# Stepwise changes to a nanobody against a Tat pathway signal sequence domain protein

The target is a Tat pathway signal sequence domain protein from Paracoccaceae.

Target sequence: MNLKGSFFMRVFAFCLGLGLSPALSETLSIRLDQANPGADQCQLVFVLENGFSTEFESLQAEVVLLSPESRVLRLSLLDFQSLPANGMRVRSFNLAGLDCADIGRVLFNAMGPCTPLEARACTAALEVGSATDIEVLK

Starting nanobody, numbered sequentially rather than by an antibody scheme: EVQLVESGGGVVQPGGSLRLSCAASGFTFSDSVLYWYRQAAGIERELIATISPWETTLYVDSVKGRFTISRDNSENTMYLQMNSLRAEDTGLYYCARQDSARASDFYWGQGTLVTVSS

Folding the sequences together gives this model.
């Protein structure tokens, strides 16, 4: 009976464990954090996280703003600018002529530019969410 | 300077057609989201149609199937083809452009009047 060998193999068993630290998922996360009412406008505040090890040099999204009944309110192009590798940014947009209460959903209808990713790869990597009553979809 | 100039408004009978134009200058037209709004007397401006740089078009229900938005990037001109016009389509029609760099600013034309009356 190799009692010490069993113990030493216990130490090296962690090296054979395929349960290494979870691999970072390469995702682009965009979450609506706040919708702030203003005079004849709604300010949308987004938190972006870059799960990639490369910078996004340019991020833009075509978004559709929908009422709570999913009626089209507006199509807008949001420029999120650059997003550093493994970084986080907060970007806000003042949507003139809209009340926040009129917005029920924000649809990320298309990504682009999303340099250096092609639009299709960018959309596939995109994860959206909301900390508000406004639902965010892709 | 940003300029948006609407034209093509006029008086038309119900069921008739008009084609509105919006001639644009002072910005990169092909990269812009463009809009048609209308304003009836005593009412706030309402969105009626939009077109993206990728030519995604969106319409409000009251004009779907009757109005068609389009753009010609080589002429820096947006169009609104209006068919099957109704009395409730009467109003000032504005083209608009959102400043994509700031998202909050709209640039408006001066408007072209459409009157639908029998």
């Amino acid at each position: 009976m190799n009692l010490k060998g069993s113990f030493f193999m216990r130490v090296f068993a962690f090296c054979l464990g395929l349960g290494l630290s979870p691999a970072l998922s390469e995702t682009l996360s965009i979450r609506l954090d706040q919708a702030n009412p203003g005079a004849d406008q709604c300010q949308l505040v987004f938190v972006l996280e870059n799960g990639f090890s490369t910078e996004f040099e340019s991020l833009q999204a075509e978004v559709v703003l929908l009422s709570p009944e999913s009626r089209v309110l507006r199509l807008s192009l949001l420029d999120f600018q650059s997003l550093p590798a493994n970084g986080m940014r907060v970007r806000s947009f003042n949507l003139a002529g809209l009340d926040c209460a009129d917005i029920g959903r924000v649809l990320f209808n298309a990504m682009g530019p999303c340099t250096p990713l092609e639009a299709r790869a960018c959309t596939a990597a995109l994860e959206v969410g909301s900390a508000t009553d406004i639902e965010v979809l892709k | 300077e940003v300029q948006l100039v609407e034209s093509g408004g006029g008086v038309v009978q119900p069921g008739g057609s008009l084609r509105l134009s919006c001639a644009a200058s002072g910005f990169t037209f092909s990269d812009s989201v463009l809009y048609w709004y209308r304003q009836a007397a005593g009412i706030e401006r309402e969105l009626i149609a939009t077109i993206s740089p990728w030519e995604t078009t969106l319409y409000v229900d009251s004009v779907k199937g009757r109005f068609t938005i389009s753009r010609d990037n080589s002429e820096n001109t947006m169009y609104l083809q209006m068919n099957s016009l109704r009395a409730e389509d009467t109003g000032l029609y504005y083209c608009a452009r959102q400043d994509s760099a700031r998202a909050s600013d709209f640039y408006w034309g001066q408007g072209t009047l459409v009157t639908v009356s029998s």

None of these binders has been made or tested; all structures and binding effects are computed predictions.

## T57R and A103L

The first mutant changes the binder's Thr57 in CDR2 and Ala103 in CDR3. Their original contacts are unknown, since the starting nanobody cannot be placed reliably on the target. Predicted binding by the mutant surpasses that of the start, and it becomes the current lead. Neither Arg57 nor Leu103 touches the target consistently, so the contacts do not explain the gain.

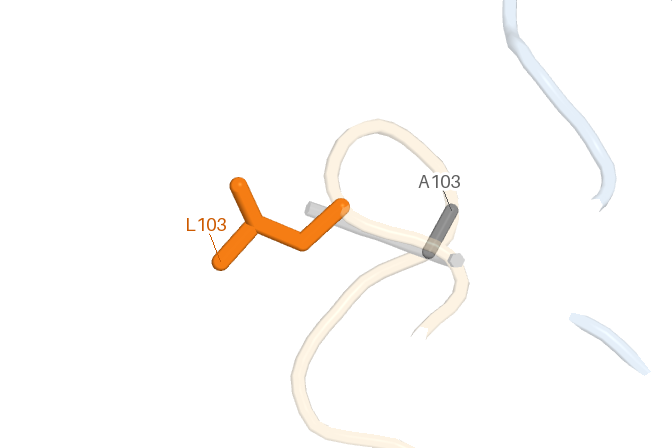
A103L, with the old binder laid onto the new pose: old side chains are gray, new ones orange and target residues blue, though none is close enough to appear here. Here and below, any dashes link polar atoms that lie close in one sampled model; the text counts only contacts that most of the models share.

## T56L

The binder's Thr56, in CDR2, hydrogen-bonds to target Glu62 and rests against it and Leu75. With T56L, the binder likely ranks far below the current lead, and the change is dropped. No reliable binding position emerges. Leucine has no hydroxyl, so it probably leaves the acidic Glu62 beside a greasy group in place of a hydrogen-bond donor.

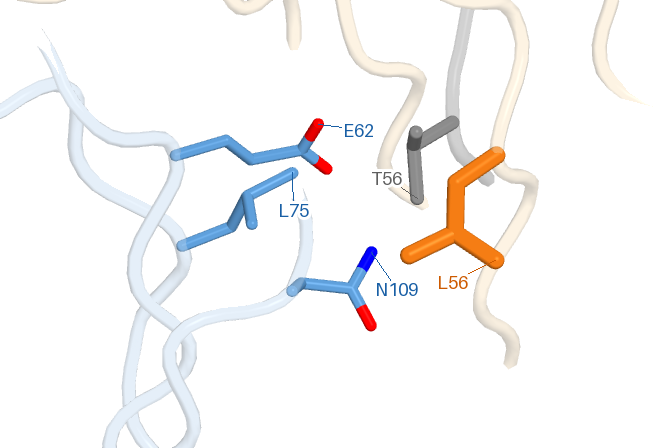
T56L with target Glu62, Leu75 and Asn109.

## V33W and S104Y

In the binder, CDR1's Val33 lies against target Leu75, while CDR3's Ser104 only grazes target Asn94 and Ala96. Once both become aromatic, the binder is predicted to hold the target much more loosely, so the lead stands. The modelled complex is unreliable. Either ring may be too bulky, but this mutant cannot separate their effects.

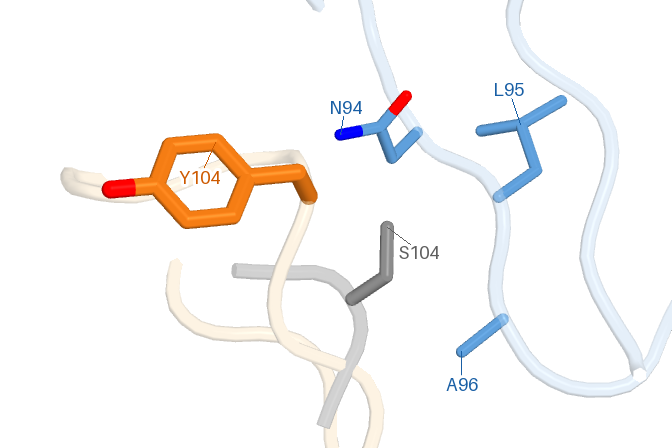
S104Y with target Asn94, Leu95 and Ala96.

## W54T

Trp54 in the binder's CDR2 covers target Glu62, Leu77 and Gly112. The prediction classes W54T as affinity-reducing, and tryptophan stays. The mutant has no dependable placement, probably because a small threonine cannot span the surface that the broad indole ring reaches.

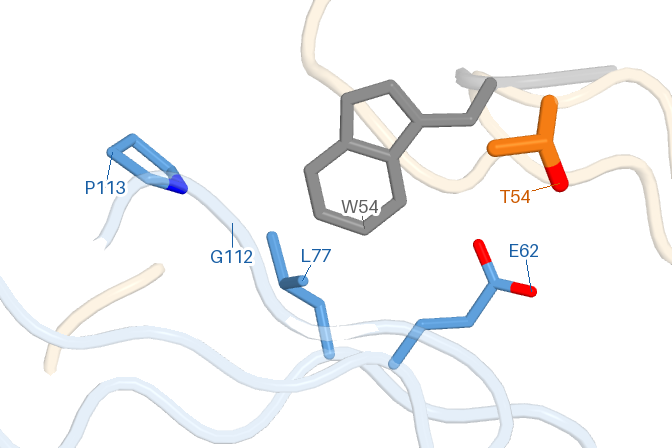
W54T with target Glu62, Leu77, Gly112 and Pro113.

## L58A

The binder's Leu58, also in CDR2, nestles against target Val64, Val72 and Leu75. The L58A mutant is predicted to bind far worse and is set aside. Its position on the target becomes uncertain. Alanine is nonpolar too, but likely too short to bury this hydrophobic patch.

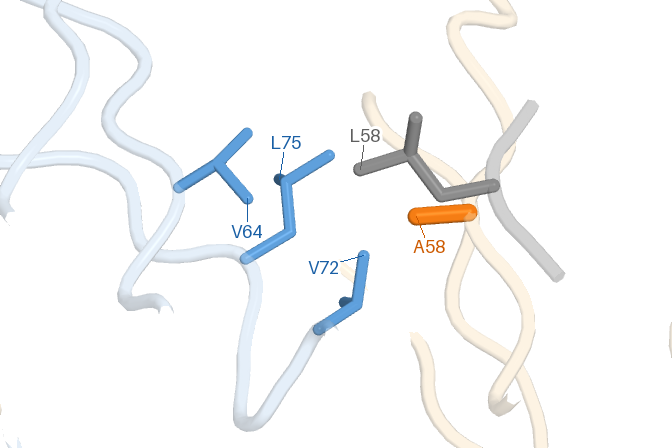
L58A with target Val64, Val72 and Leu75.

## S104W

This change alters only the binder's Ser104, which lightly brushes target Asn94 and Ala96. Computed binding by the S104W mutant trails that of the current lead, so serine remains. With no trustworthy complex to inspect, a plausible reading is that a large ring keeps CDR3 from approaching this target strand.

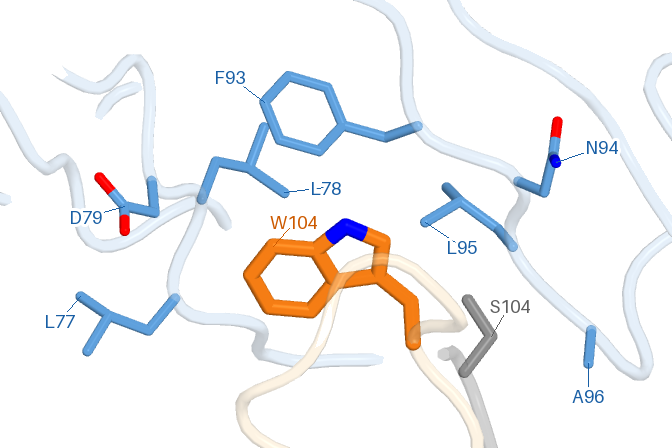
S104W with target residues including Asn94, Leu95 and Ala96.

## S52D

Ser52 in the binder's CDR2 hydrogen-bonds to target Glu62 and sits against it and Leu75. With S52D, the binder is expected to rank far below the current lead, which is retained. The mutant finds no convincing fit. Aspartate probably both removes a hydrogen-bond donor and repels the negative charge of Glu62.

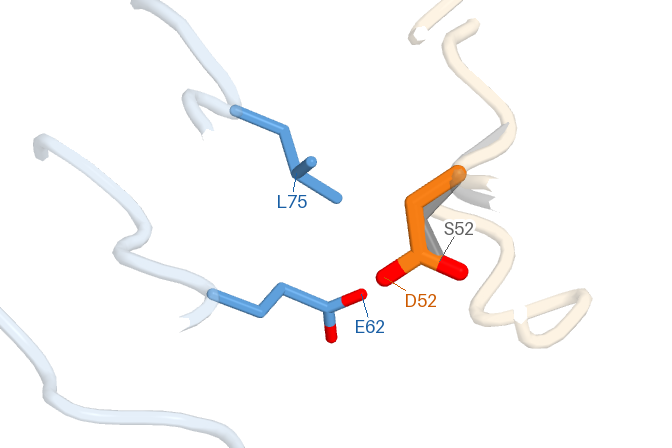
S52D, laid onto the earlier design's pose, with target Glu62 and Leu75.

## E55L and R102D

The binder's Glu55, in CDR2, has no lasting contact with the target, and its Arg102, in CDR3, just reaches target Asn94. Once E55L and R102D are made, the binder is predicted to bind more tightly, and both changes join the lead.

Neither new residue engages the target steadily. Elsewhere, however, binder Tyr35 gains contact with target Arg74, and binder Trp54 with target Ala61 and Ala110. The pair may act indirectly, by adjusting how the nanobody sits.

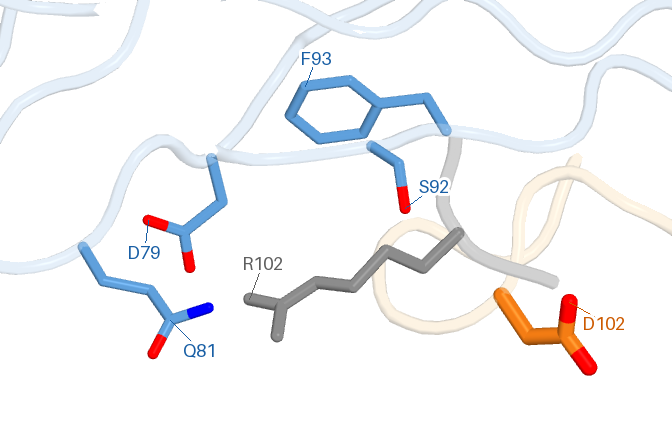
R102D with target Asp79, Gln81, Ser92 and Phe93.

## Q98E

Gln98 in the binder's CDR3 hydrogen-bonds to target Ser76. The Q98E mutant is predicted to bind about as well as the current lead and is not carried forward. Glu98 keeps the hydrogen bond, leans against Ser76 and adds a salt bridge to target Arg74. The cost of stripping water from the charges may offset their attraction in this design.

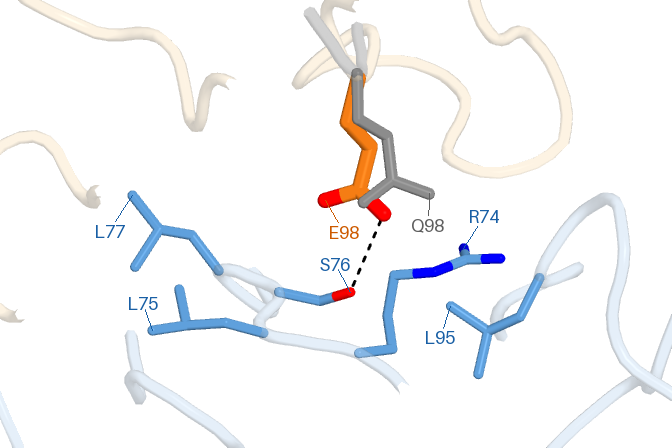
Q98E with target residues including Arg74 and Ser76.

## L103S and F106M

Both changes fall in CDR3. In the current lead, binder Leu103 now lies against target Phe93 and Leu95, and its backbone hydrogen-bonds to that of target Ala96. Binder Phe106 rests on target Arg74. The mutant is classed as affinity-reducing in the prediction and is discarded.

Ser103 keeps only the Phe93 contact, and Met106 scarcely reaches Arg74. Lost packing is the likely cause, though the share of each change is unknown.

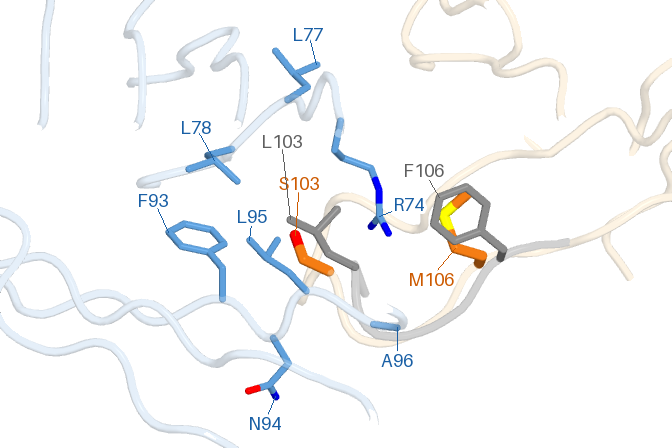
L103S and F106M with target residues including Arg74, Phe93, Leu95 and Ala96.

## Q98R and F106W

This mutant replaces binder Gln98, the hydrogen-bond partner of target Ser76, and binder Phe106, which lies against target Arg74. Its predicted binding trails the current lead's by a wide margin, and neither change is kept. The complex is no longer well defined. Arg98 might repel target Arg74, the larger Trp106 might crowd it, or both.

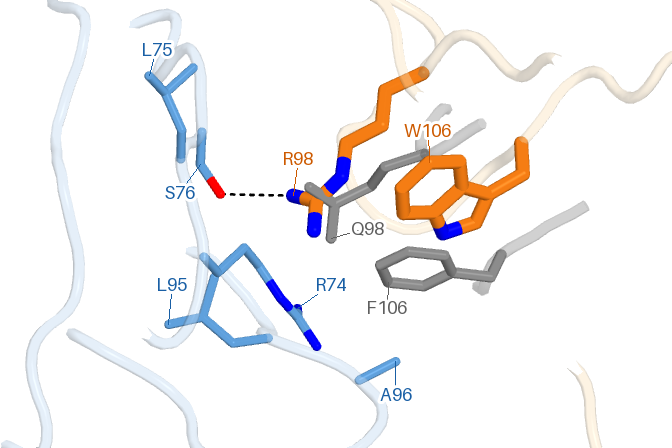
Q98R and F106W with target residues including Arg74 and Ser76.

## L58D and S104T

Binder Leu58 covers target Val64, Val72 and Leu75, and binder Ser104 now shares a backbone hydrogen bond with target Asn94. With L58D and S104T, the binder is predicted to rank far below the current lead, which stays. No credible binding arrangement appears. A charge on a hydrophobic patch is a likely liability, in keeping with the sensitivity seen in L58A, but the branched Thr104 may also contribute.

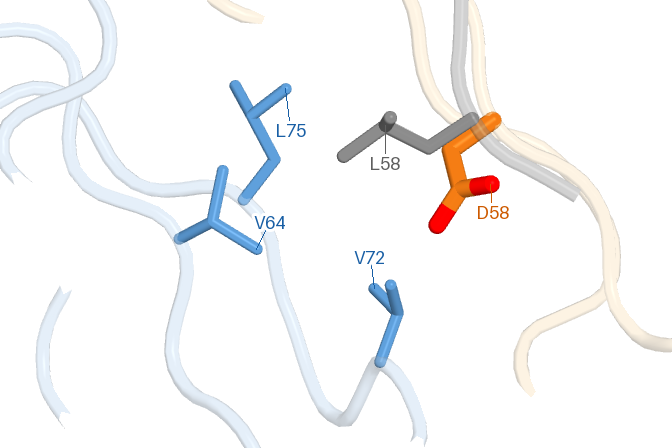
L58D with target Val64, Val72 and Leu75.

## V33T and R57P

The binder's Val33 touches target Leu75 and Leu77, whereas its Arg57 has no regular partner on the target. Once both are changed, modelled binding is much looser, and the pair is rejected. The mutant cannot be placed with confidence. Threonine may bring an unwelcome hydroxyl beside the leucines, and proline may distort the CDR2 backbone; neither effect is isolated.

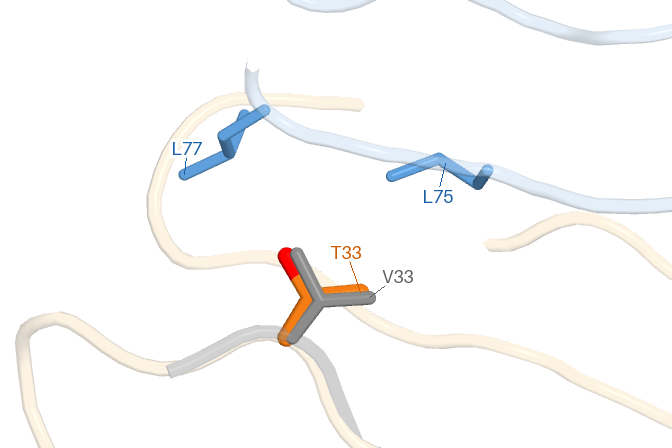
V33T, laid onto the earlier design's pose, with target Leu75 and Leu77.

## S32D and D99S

Neither Ser32 in the binder's CDR1 nor Asp99 in its CDR3 makes a persistent target contact. The prediction classes this mutant as strongly affinity-enhancing, and it becomes the current lead.

Asp32 and Ser99 also lack steady contacts, but binder Val33 now meets target Ser76, and binder Ser104 settles against target Asn94. These additions hardly explain so large a gain. Moving a negative charge from one loop to another may favor loop shapes that suit the target.

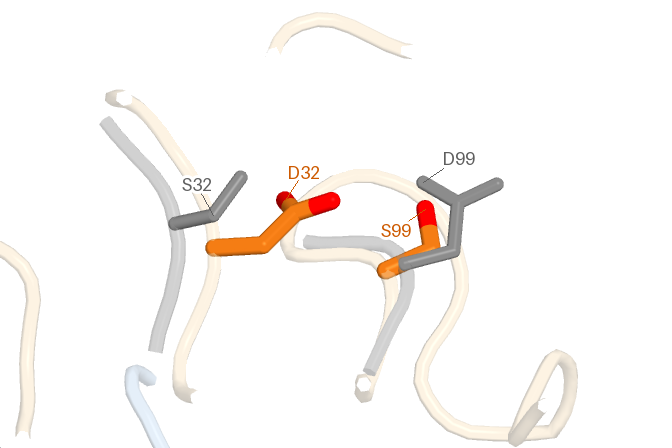
S32D and D99S, with no target residue near enough to be drawn.

## Q98E alongside Asp32 and Ser99

Binder Gln98 still hydrogen-bonds to target Ser76, and it is again changed to glutamate. This Q98E mutant is predicted to bind better than the current lead and replaces it. Glu98 retains the hydrogen bond and forms a salt bridge with target Arg74.

The same bridge brought no clear benefit earlier, so it cannot be the whole explanation. Perhaps the new charge is better accommodated without the binder's neighboring Asp99, although S32D also distinguishes the two backgrounds.

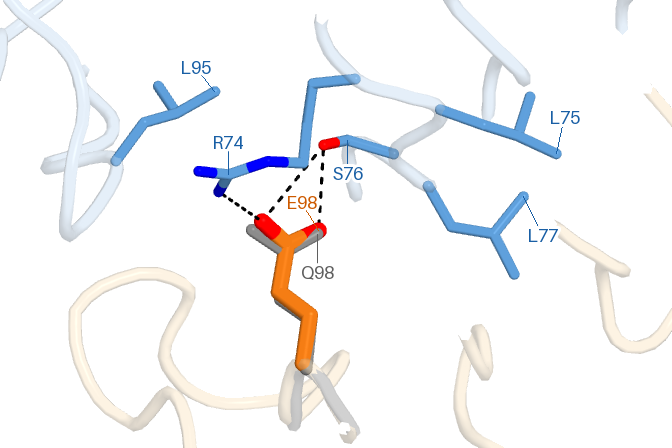
Q98E with target Arg74, Leu75, Ser76, Leu77 and Leu95.

## F106E

The binder's Phe106 lies against target Arg74. Predicted binding by the F106E mutant falls far short of the current lead's, so phenylalanine stays. Glu106 forms a salt bridge with Arg74 and touches target Ala96, but the binder's framework Leu47 loses contact with target Val72. An aromatic ring probably suits this arginine better than another acid does, especially as binder Glu98 already offers it a countercharge.

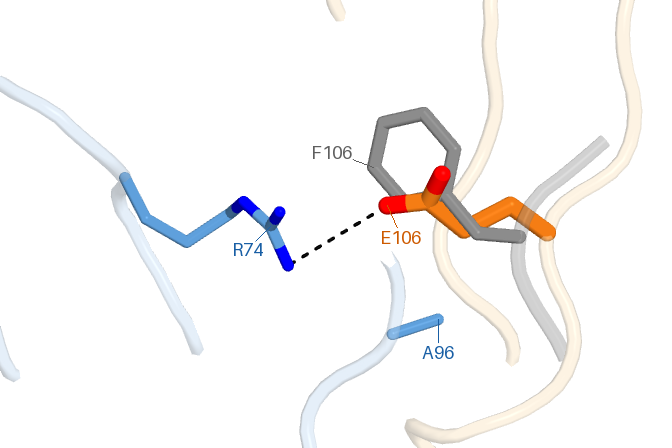
F106E with target Arg74 and Ala96.

## The final design and what the target favors

The best design is the lead carrying S32D, E55L, T57R, Q98E, D99S, R102D and A103L. It is predicted to bind far better than the start, and its interface is modelled with confidence.

Final sequence: EVQLVESGGGVVQPGGSLRLSCAASGFTFSDDVLYWYRQAAGIERELIATISPWLTRLYVDSVKGRFTISRDNSENTMYLQMNSLRAEDTGLYYCARESSADLSDFYWGQGTLVTVSS

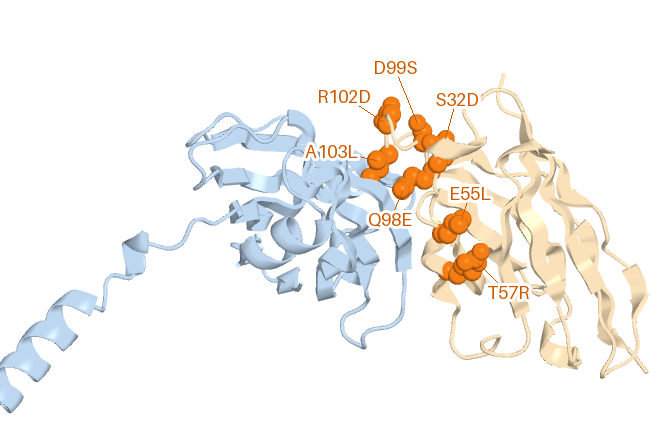
The whole final complex, with the target pale blue, the binder pale orange and side chains that differ from the start as orange spheres.

The predictions favor nonpolar cover for the target's hydrophobic surface around Val64, Val72, Leu75 and Leu77. The binder's long aliphatic Leu58 and broad aromatic Trp54 supply it, joined by Val33, Leu47, Thr50 and Pro53. Beside target Glu62, they favor small, neutral hydrogen-bond donors: binder Ser52 and Thr56.

Around target Arg74, the preferred arrangement combines the binder's aromatic Tyr35 and Phe106 with an acid at 98, which also hydrogen-bonds to target Ser76 and shows a benefit with Asp32 and Ser99 in place. Along target Phe93 to Ala96, the predictions favor a hydrophobic Leu103 and a small Ser104 in the binder, both making backbone hydrogen bonds.

They disfavor shrinking binder positions 54 or 58, putting an acid at 52 or 106, trading the hydroxyl at 56 for a greasy side chain, or placing a large ring at 104. A new salt bridge alone does not assure better predicted binding, while loop positions with no steady target contact are worth exploring.